# Mutating a minibinder against an alphaproteobacterial transcriptional regulator

The target is a transcriptional regulator from Alphaproteobacteria.

Target sequence: MTTACLKAGQTTPIRESSAVDIDSAAAALRAISNVHRFMILCLLAEQEHTVGDLERAVGIRQPSMSQQLARLREDGIVSCTRDGKSMIYALTDSRVRQVILTLSTIYHR

Starting binder sequence: REVVSSSEFIEFNGNNIEIFYDADGNVLQLNLLTEQGKIGVDIDPEELQNLTEEVLEDFVRRAKAKLAAQ

Structure prediction before any mutation:
Amino acid sequence: MTTACLKAGQTTPIRESSAVDIDSAAAALRAISNVHRFMILCLLAEQEHTVGDLERAVGIRQPSMSQQLARLREDGIVSCTRDGKSMIYALTDSRVRQVILTLSTIYHR
Amino acid sequence: REVVSSSEFIEFNGNNIEIFYDADGNVLQLNLLTEQGKIGVDIDPEELQNLTEEVLEDFVRRAKAKLAAQ
């Protein structure tokens, strides 16, 4: 395993000099650390969903559901499109998708 | 399908409403957010671009009526 965060010969802080985009990775971890957002992202990793689908599957009510989704959209992790009166959410960050799938494998019951 | 660029949350007369915008700042959709779920209704495009108190009052009334019919 190659440790990309350990780069020899650098005099600048690792945050700026690492081959790893440290800020983006840390932001992704903050986004998925909330249990409700993690559940949302697990569902969206499988397919796109309406807000109503997510409400029923996650078990949180409005306005909290819409606020969580808006947070994820503002972070660039999910997209929202209007289809008639439905607001449809999809996971669009391929890096977050990979993390979610990896965690699902690691913590498999 | 229309891409949502941003949204905001407002409280109007004790009602939680989410307003969705496209990239140009045009309003795409209003949703009333209730403990029973979110409710949208058809709104005249001209009214969507000028959300007066009258428009919001009508929206809430119609959304609550739609919720009650479910």

Every structure and outcome here is a computed prediction, and none has been measured.

## Mutant 1: Ser5 to Asp, Gly40 to Met

Think of Ser5 to Asp with Gly40 to Met as a predicted downgrade to binding. The binder's Ser5 makes a backbone hydrogen bond to target Arg73, which Asp5 only grazes. Met40 settles against target Lys85, but the binder's nearby Lys38 loses its hydrogen bond to that residue. Either mutation could be responsible, and the starting design remains the parent.

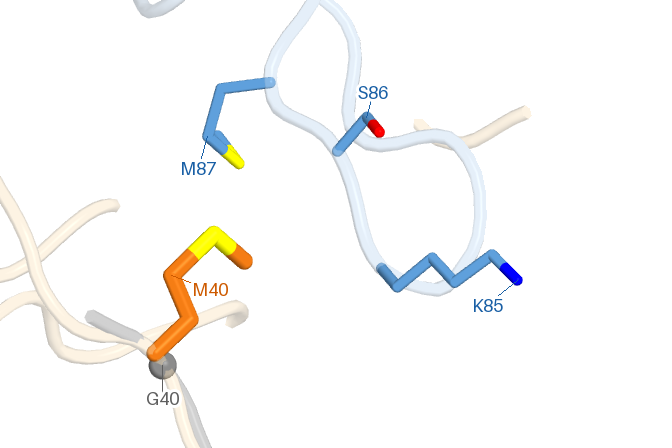
Gly40 to Met near target Lys85, Ser86 and Met87, with the old side chain in gray, the new in orange and target residues in blue. Throughout, dashed lines are the polar contacts of just the one model drawn; the discussion ignores those that don't recur across predictions.

## Mutant 2: Phe20 to Ile, Gln29 to His, Asp42 to Met

Together, these mutations are predicted to strongly disfavor complex formation. In the parent, Phe20 rests on target Cys80 and Met87, Gln29 hydrogen-bonds to target Arg82, and Asp42 forms a salt bridge with target Lys85. The mutant cannot be placed reliably, perhaps because nonpolar and polar contacts are disturbed at once. The parent stays.

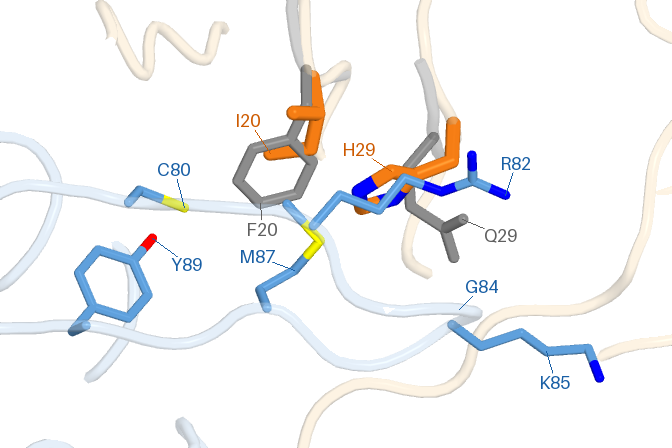
Gln29 to His and Phe20 to Ile, overlaid on the parent's pose near target Cys80, Arg82 and Met87.

## Mutant 3: Asn16 to Pro, Gln29 to Leu, Lys38 to Leu, Ala65 to Glu

This variant is expected to bind about as well as the parent, which is kept. Both leucines trade hydrogen bonds for packing, Leu29 against target Arg82 and Met87, and Leu38 against target Val51 and Gln62. Pro16 and Glu65 make no lasting contact. Gains and losses may simply cancel.

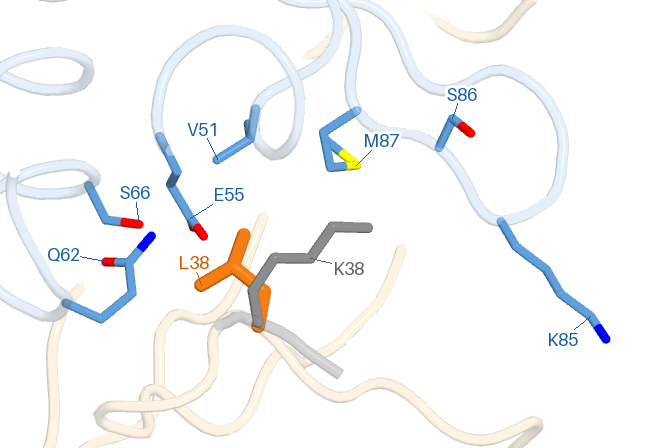
Lys38 to Leu near target Val51, Gln62 and Lys85.

## Mutant 4: Glu18 to Ile, Gln29 to Lys, Lys38 to Asn

The prediction for this trio reads: strongly affinity-reducing. The parent's Glu18 only skims the target, while Gln29 and Lys38 hydrogen-bond to target Arg82 and Lys85, respectively. Lys29 might be repelled by that arginine, but no dependable pose emerges to confirm it. The mutant is dropped.

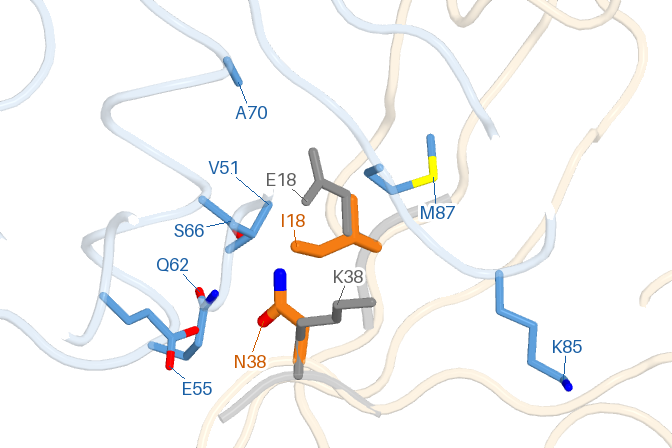
Lys38 to Asn and Glu18 to Ile, overlaid on the parent's pose near target Ser66, Ala70 and Lys85.

## Mutant 5: Arg1 to Pro, Ser7 to Val, Gln29 to Phe, Leu48 to Tyr

Think of this set as a large downgrade to predicted binding. The mutant's placement is uncertain, but proline cannot reproduce Arg1's salt bridges to target Glu48 and Asp83. Nor can the side chains of Val7 and Phe29 keep the hydrogen bonds to target Arg73 and Arg82. The binder's helical Leu48 has no stable contact to lose. None is kept.

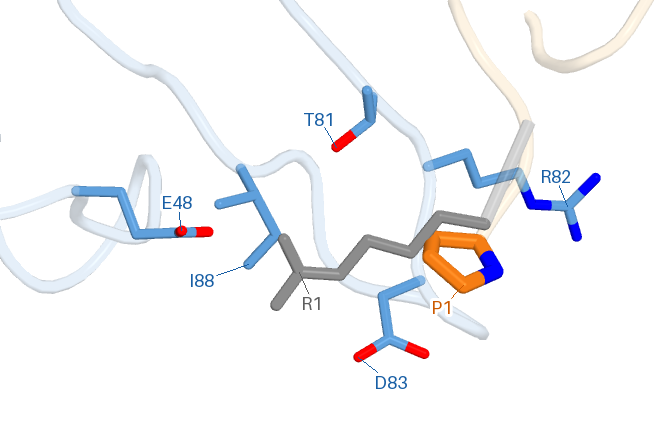
Arg1 to Pro near target Glu48, Thr81 and Asp83.

## Mutant 6: Lys38 to Gln, Ile43 to Thr

Lys38 to Gln with Ile43 to Thr likely favors complex formation, as modelled. Binder loop residue 38 leaves the backbone of target Lys85 to lie against target Val51 and make a backbone hydrogen bond to Glu55. The binder's Gln29 takes over the Lys85 backbone, and Val4 gains contact with target Arg73. Residue 43 makes no steady contact in either form, though an indirect effect is possible. This mutant becomes the parent.

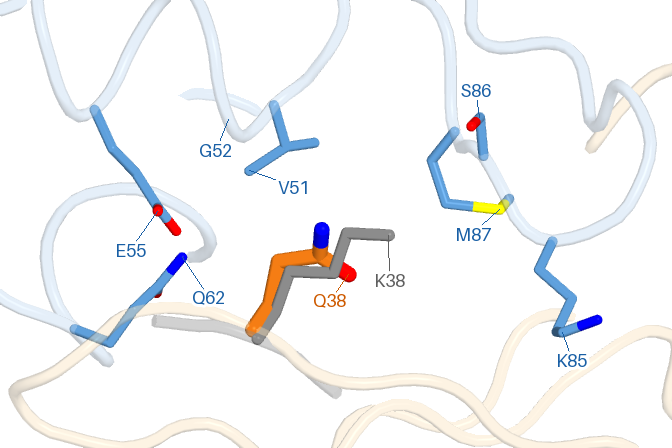
Lys38 to Gln near target Val51, Glu55 and Lys85.

## Mutant 7: Leu28 to Ala, Asp42 to Gly

The variant with Leu28 to Ala and Asp42 to Gly is expected to bind less tightly than the parent. Binder residue 28 only brushes target Arg82 either way, whereas Gly42 gives up the salt bridge to target Lys85. Losing that side chain, and perhaps loosening its loop, may explain the decline. The parent stays.

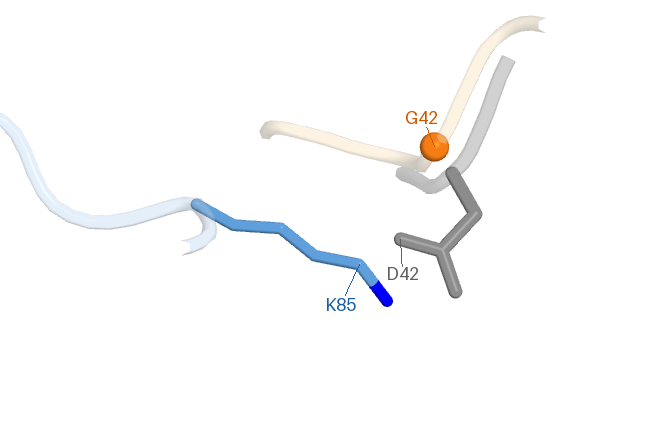
Asp42 to Gly beside target Lys85.

## Mutant 8: Phe9 to Leu, Glu35 to Ser, Asp42 to Arg

The predicted effect of these mutations: affinity-reducing. From the binder's first strand, Phe9 covers Ser66, Gln67 and Ala70 on a target helix that the smaller Leu9 hardly reaches. Arg42 puts a positive charge beside target Lys85, where there was a salt bridge. Both are plausible costs, while residue 35 remains marginal to the interface. The mutant is set aside.

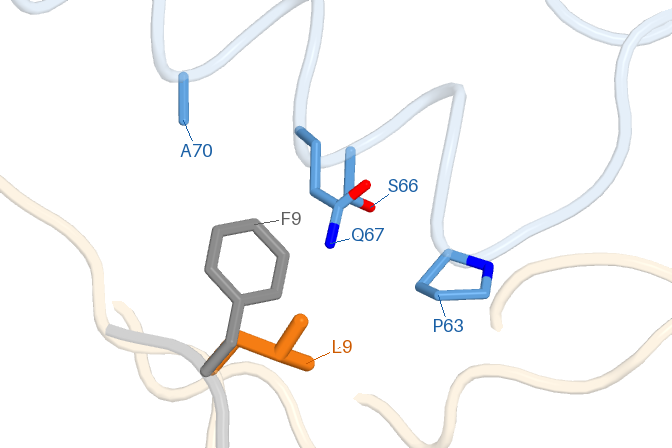
Phe9 to Leu near target Pro63, Ser66, Gln67 and Ala70.

## Mutant 9: Glu2 to Asp, Val4 to Leu

Think of Glu2 to Asp with Val4 to Leu as a steep predicted downgrade to binding. Asp2 keeps the backbone hydrogen bond and salt bridge with target Arg82. Leu4 stays paired with target Cys80, but exchanges target Arg73 for Arg82 and Met87. Although the binder's Gln29 lets go of target Lys85, the contacts do not explain so large a drop. The parent is retained.

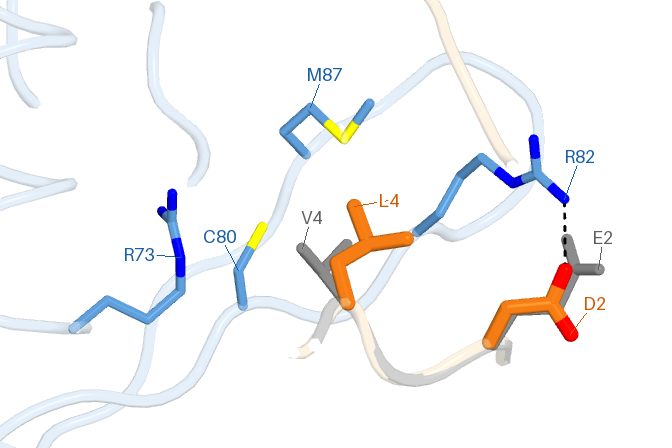
Val4 to Leu and Glu2 to Asp near target Arg73, Cys80, Arg82 and Met87.

## Mutant 10: Gly40 to Met, Lys64 to Tyr, Lys66 to Glu

This combination is predicted to favor complex formation. Where Gly40 offers no side chain, Met40 lies across target Ser86 and Met87. On the binder's second helix, Tyr64 makes no stable contact and Glu66 just grazes target Lys85, whose charge it may suit better. These changes apparently outweigh losing Gln29's hydrogen bond to target Arg82 and Asp42's salt bridge to target Lys85. Met40 also appears in the poorer mutant 1, so context seems to matter. All three mutations enter the parent.

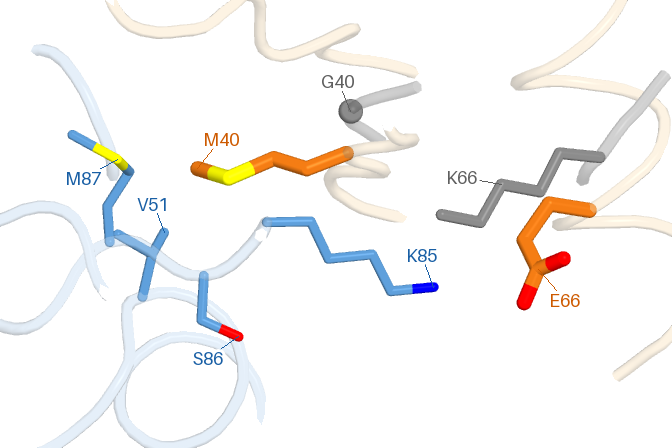
Gly40 to Met and Lys66 to Glu near target Lys85, Ser86 and Met87.

## Mutant 11: Ser6 to Thr, Leu28 to His, Asp42 to Asn

By prediction, this variant should bind far less tightly than the parent. Asn42 gains a hydrogen bond to target Arg82, but His28 loses its backbone hydrogen bond to that arginine, and the binder's Glu2 loses its salt bridge there. Thr6, like Ser6, scarcely meets the target. A poorer hold on Arg82 may be the cause, and the parent stays.

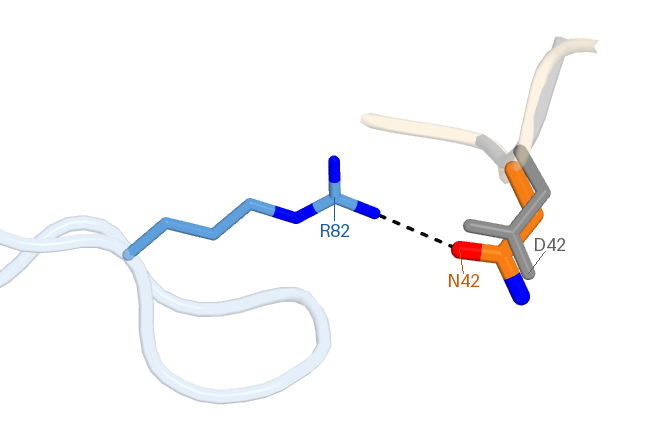
Asp42 to Asn beside target Arg82, with the parent overlaid on the mutant's pose.

## Mutant 12: Glu2 to Asp, Ser7 to Tyr, Gly37 to Arg

The computed verdict on this set: sharply affinity-reducing. Asp2 shortens the side chain that pairs with target Arg82, Tyr7 replaces a small hydrogen-bond partner of target Arg73 with a ring, and Arg37 adds bulk near target Glu55 and Gln62. Without a trustworthy pose, the cause remains open. Nothing carries forward.

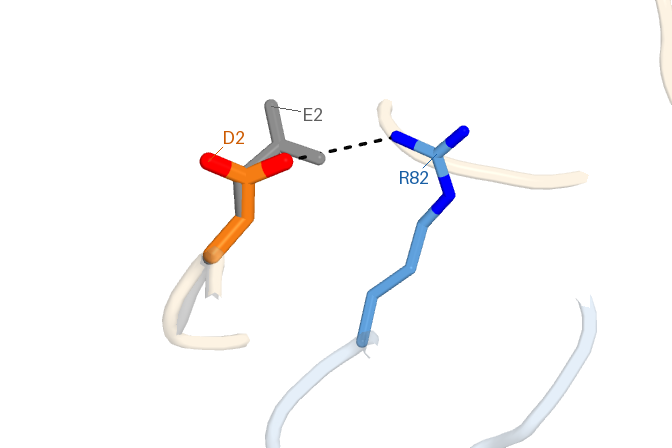
Glu2 to Asp beside target Arg82.

## Mutant 13: Leu33 to Ala, Glu66 to Lys

Think of Leu33 to Ala with Glu66 to Lys as a major downgrade to modelled binding. Leu33, on the binder's third strand, nestles against target Gln62, Pro63 and Ser66, and alanine loses all of that contact. New salt bridges to target Arg73 and Lys85 do not compensate. Lost packing is the likelier cause, though the charge reversal at binder position 66 may contribute. The parent stands.

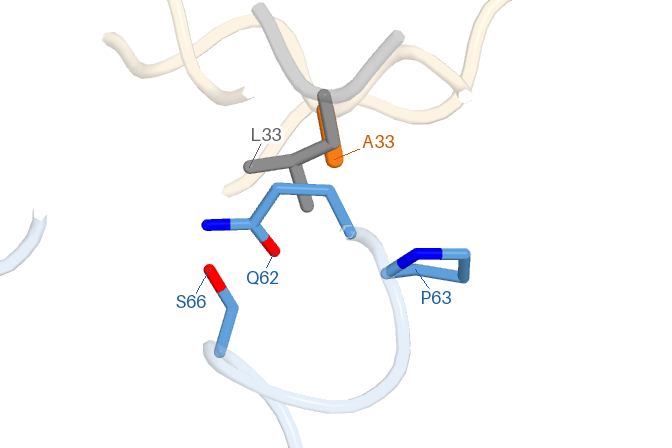
Leu33 to Ala near target Gln62, Pro63 and Ser66.

## Mutant 14: Val4 to Glu, Phe9 to Ile

Val4 to Glu with Phe9 to Ile is expected to heavily disfavor complex formation. No reliable pose results. Glu4 would bring a charge to where valine sits against target Cys80, and Ile9 lacks the broad ring that covers the target helix around Ala70. Either could unseat the binder, and both are discarded.

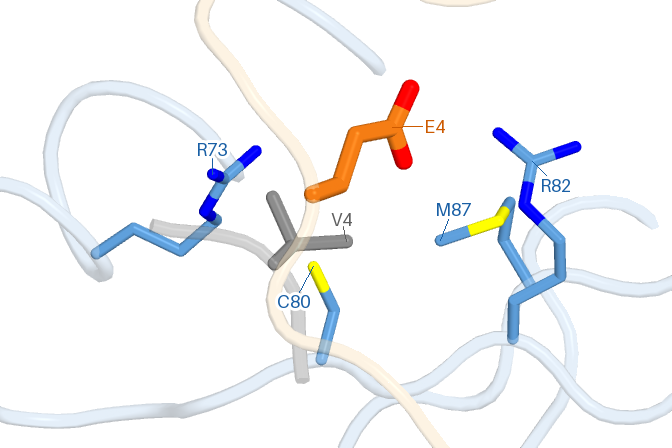
Val4 to Glu near target Arg73, Cys80, Arg82 and Met87.

## Mutant 15: Glu2 to Asp, Ser6 to Asp, Gly37 to Ser, Glu66 to Asp

This variant is predicted to bind much less tightly than the parent, which is kept. Asp2 retains its polar bonds with target Arg82 but loses the packing of the longer glutamate, and Asp6 sits near the like charge of target Glu74. Both may hurt, while the binder's Ser37 and Asp66 make little or no contact.

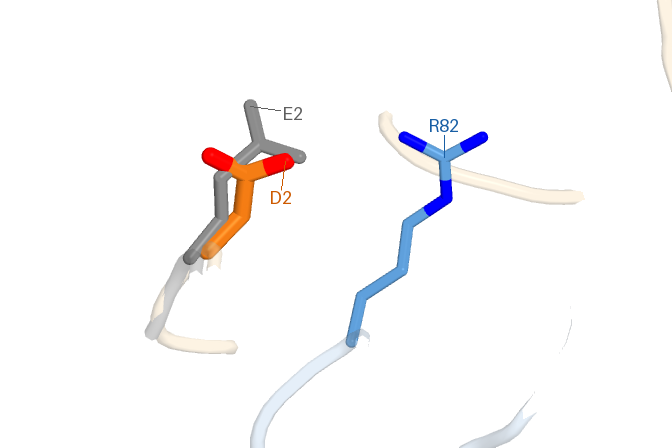
Glu2 to Asp next to target Arg82.

## Mutant 16: Leu28 to Met, Gln29 to Met, Asn31 to Ala, Glu35 to Asp

The prediction for these four mutations: affinity-enhancing. On the third strand, Met28 preserves the backbone hydrogen bond to target Arg82. Met29 gives up a hydrogen bond to target Lys85 but lies against both Arg82 and Met87, a surface that may suit a flexible nonpolar chain. Ala31 and Asp35 make little or no contact, while the binder's Val4 and Asn16 newly settle on target Met87 and Pro63, respectively. The credit cannot be divided, and all four are kept.

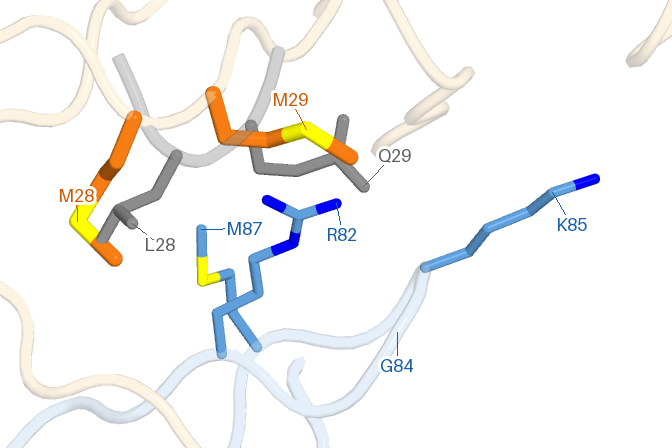
Gln29 to Met and Leu28 to Met near target Arg82, Lys85 and Met87.

## What the target wants from a binder

Mutant 16, which inherits the mutations of mutants 6 and 10, is the best design overall. It is predicted to bind far better than the start, with a confidently modelled interface.

Final binder sequence: REVVSSSEFIEFNGNNIEIFYDADGNVMMLALLTDQGQIMVDTDPEELQNLTEEVLEDFVRRAYAELAAQ

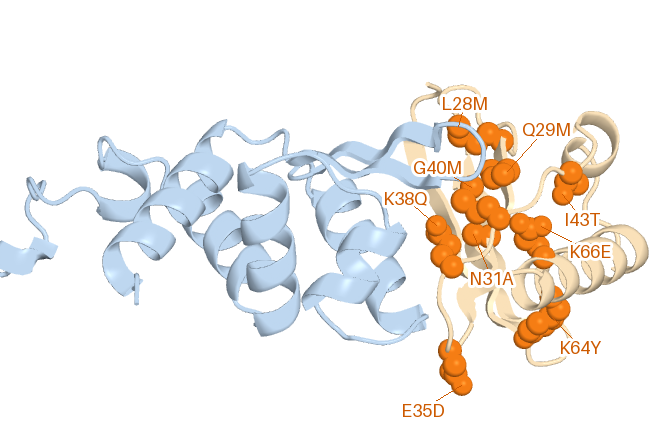
The final complex, with the target in pale blue, the binder in pale orange and side chains that differ from the start as orange spheres.

The predictions favor a binder whose N-terminus pairs with the backbone of target Cys80 and Arg82. There, Arg1 meets target Glu48 and Asp83, Glu2 meets target Arg82, and a compact, nonpolar Val4 supplies packing. Along the target's helical face, they favor a small hydrogen-bonding Ser7, an aromatic Phe9 and a bulky aliphatic Leu33 on the binder.

Around target Met87, the preferred binder side chains are nonpolar: Phe20, Met29 and Met40. Nearby, Gln38 reaches target Val51 and Glu55, and an acidic Asp42 ends up paired with target Arg82.

The predictions disfavor designs that shorten Glu2, remove the Phe9 ring, trim Leu33, or place like charges beside target Lys85 or Glu74. Because every mutant combines several mutations, each of these preferences remains an inference.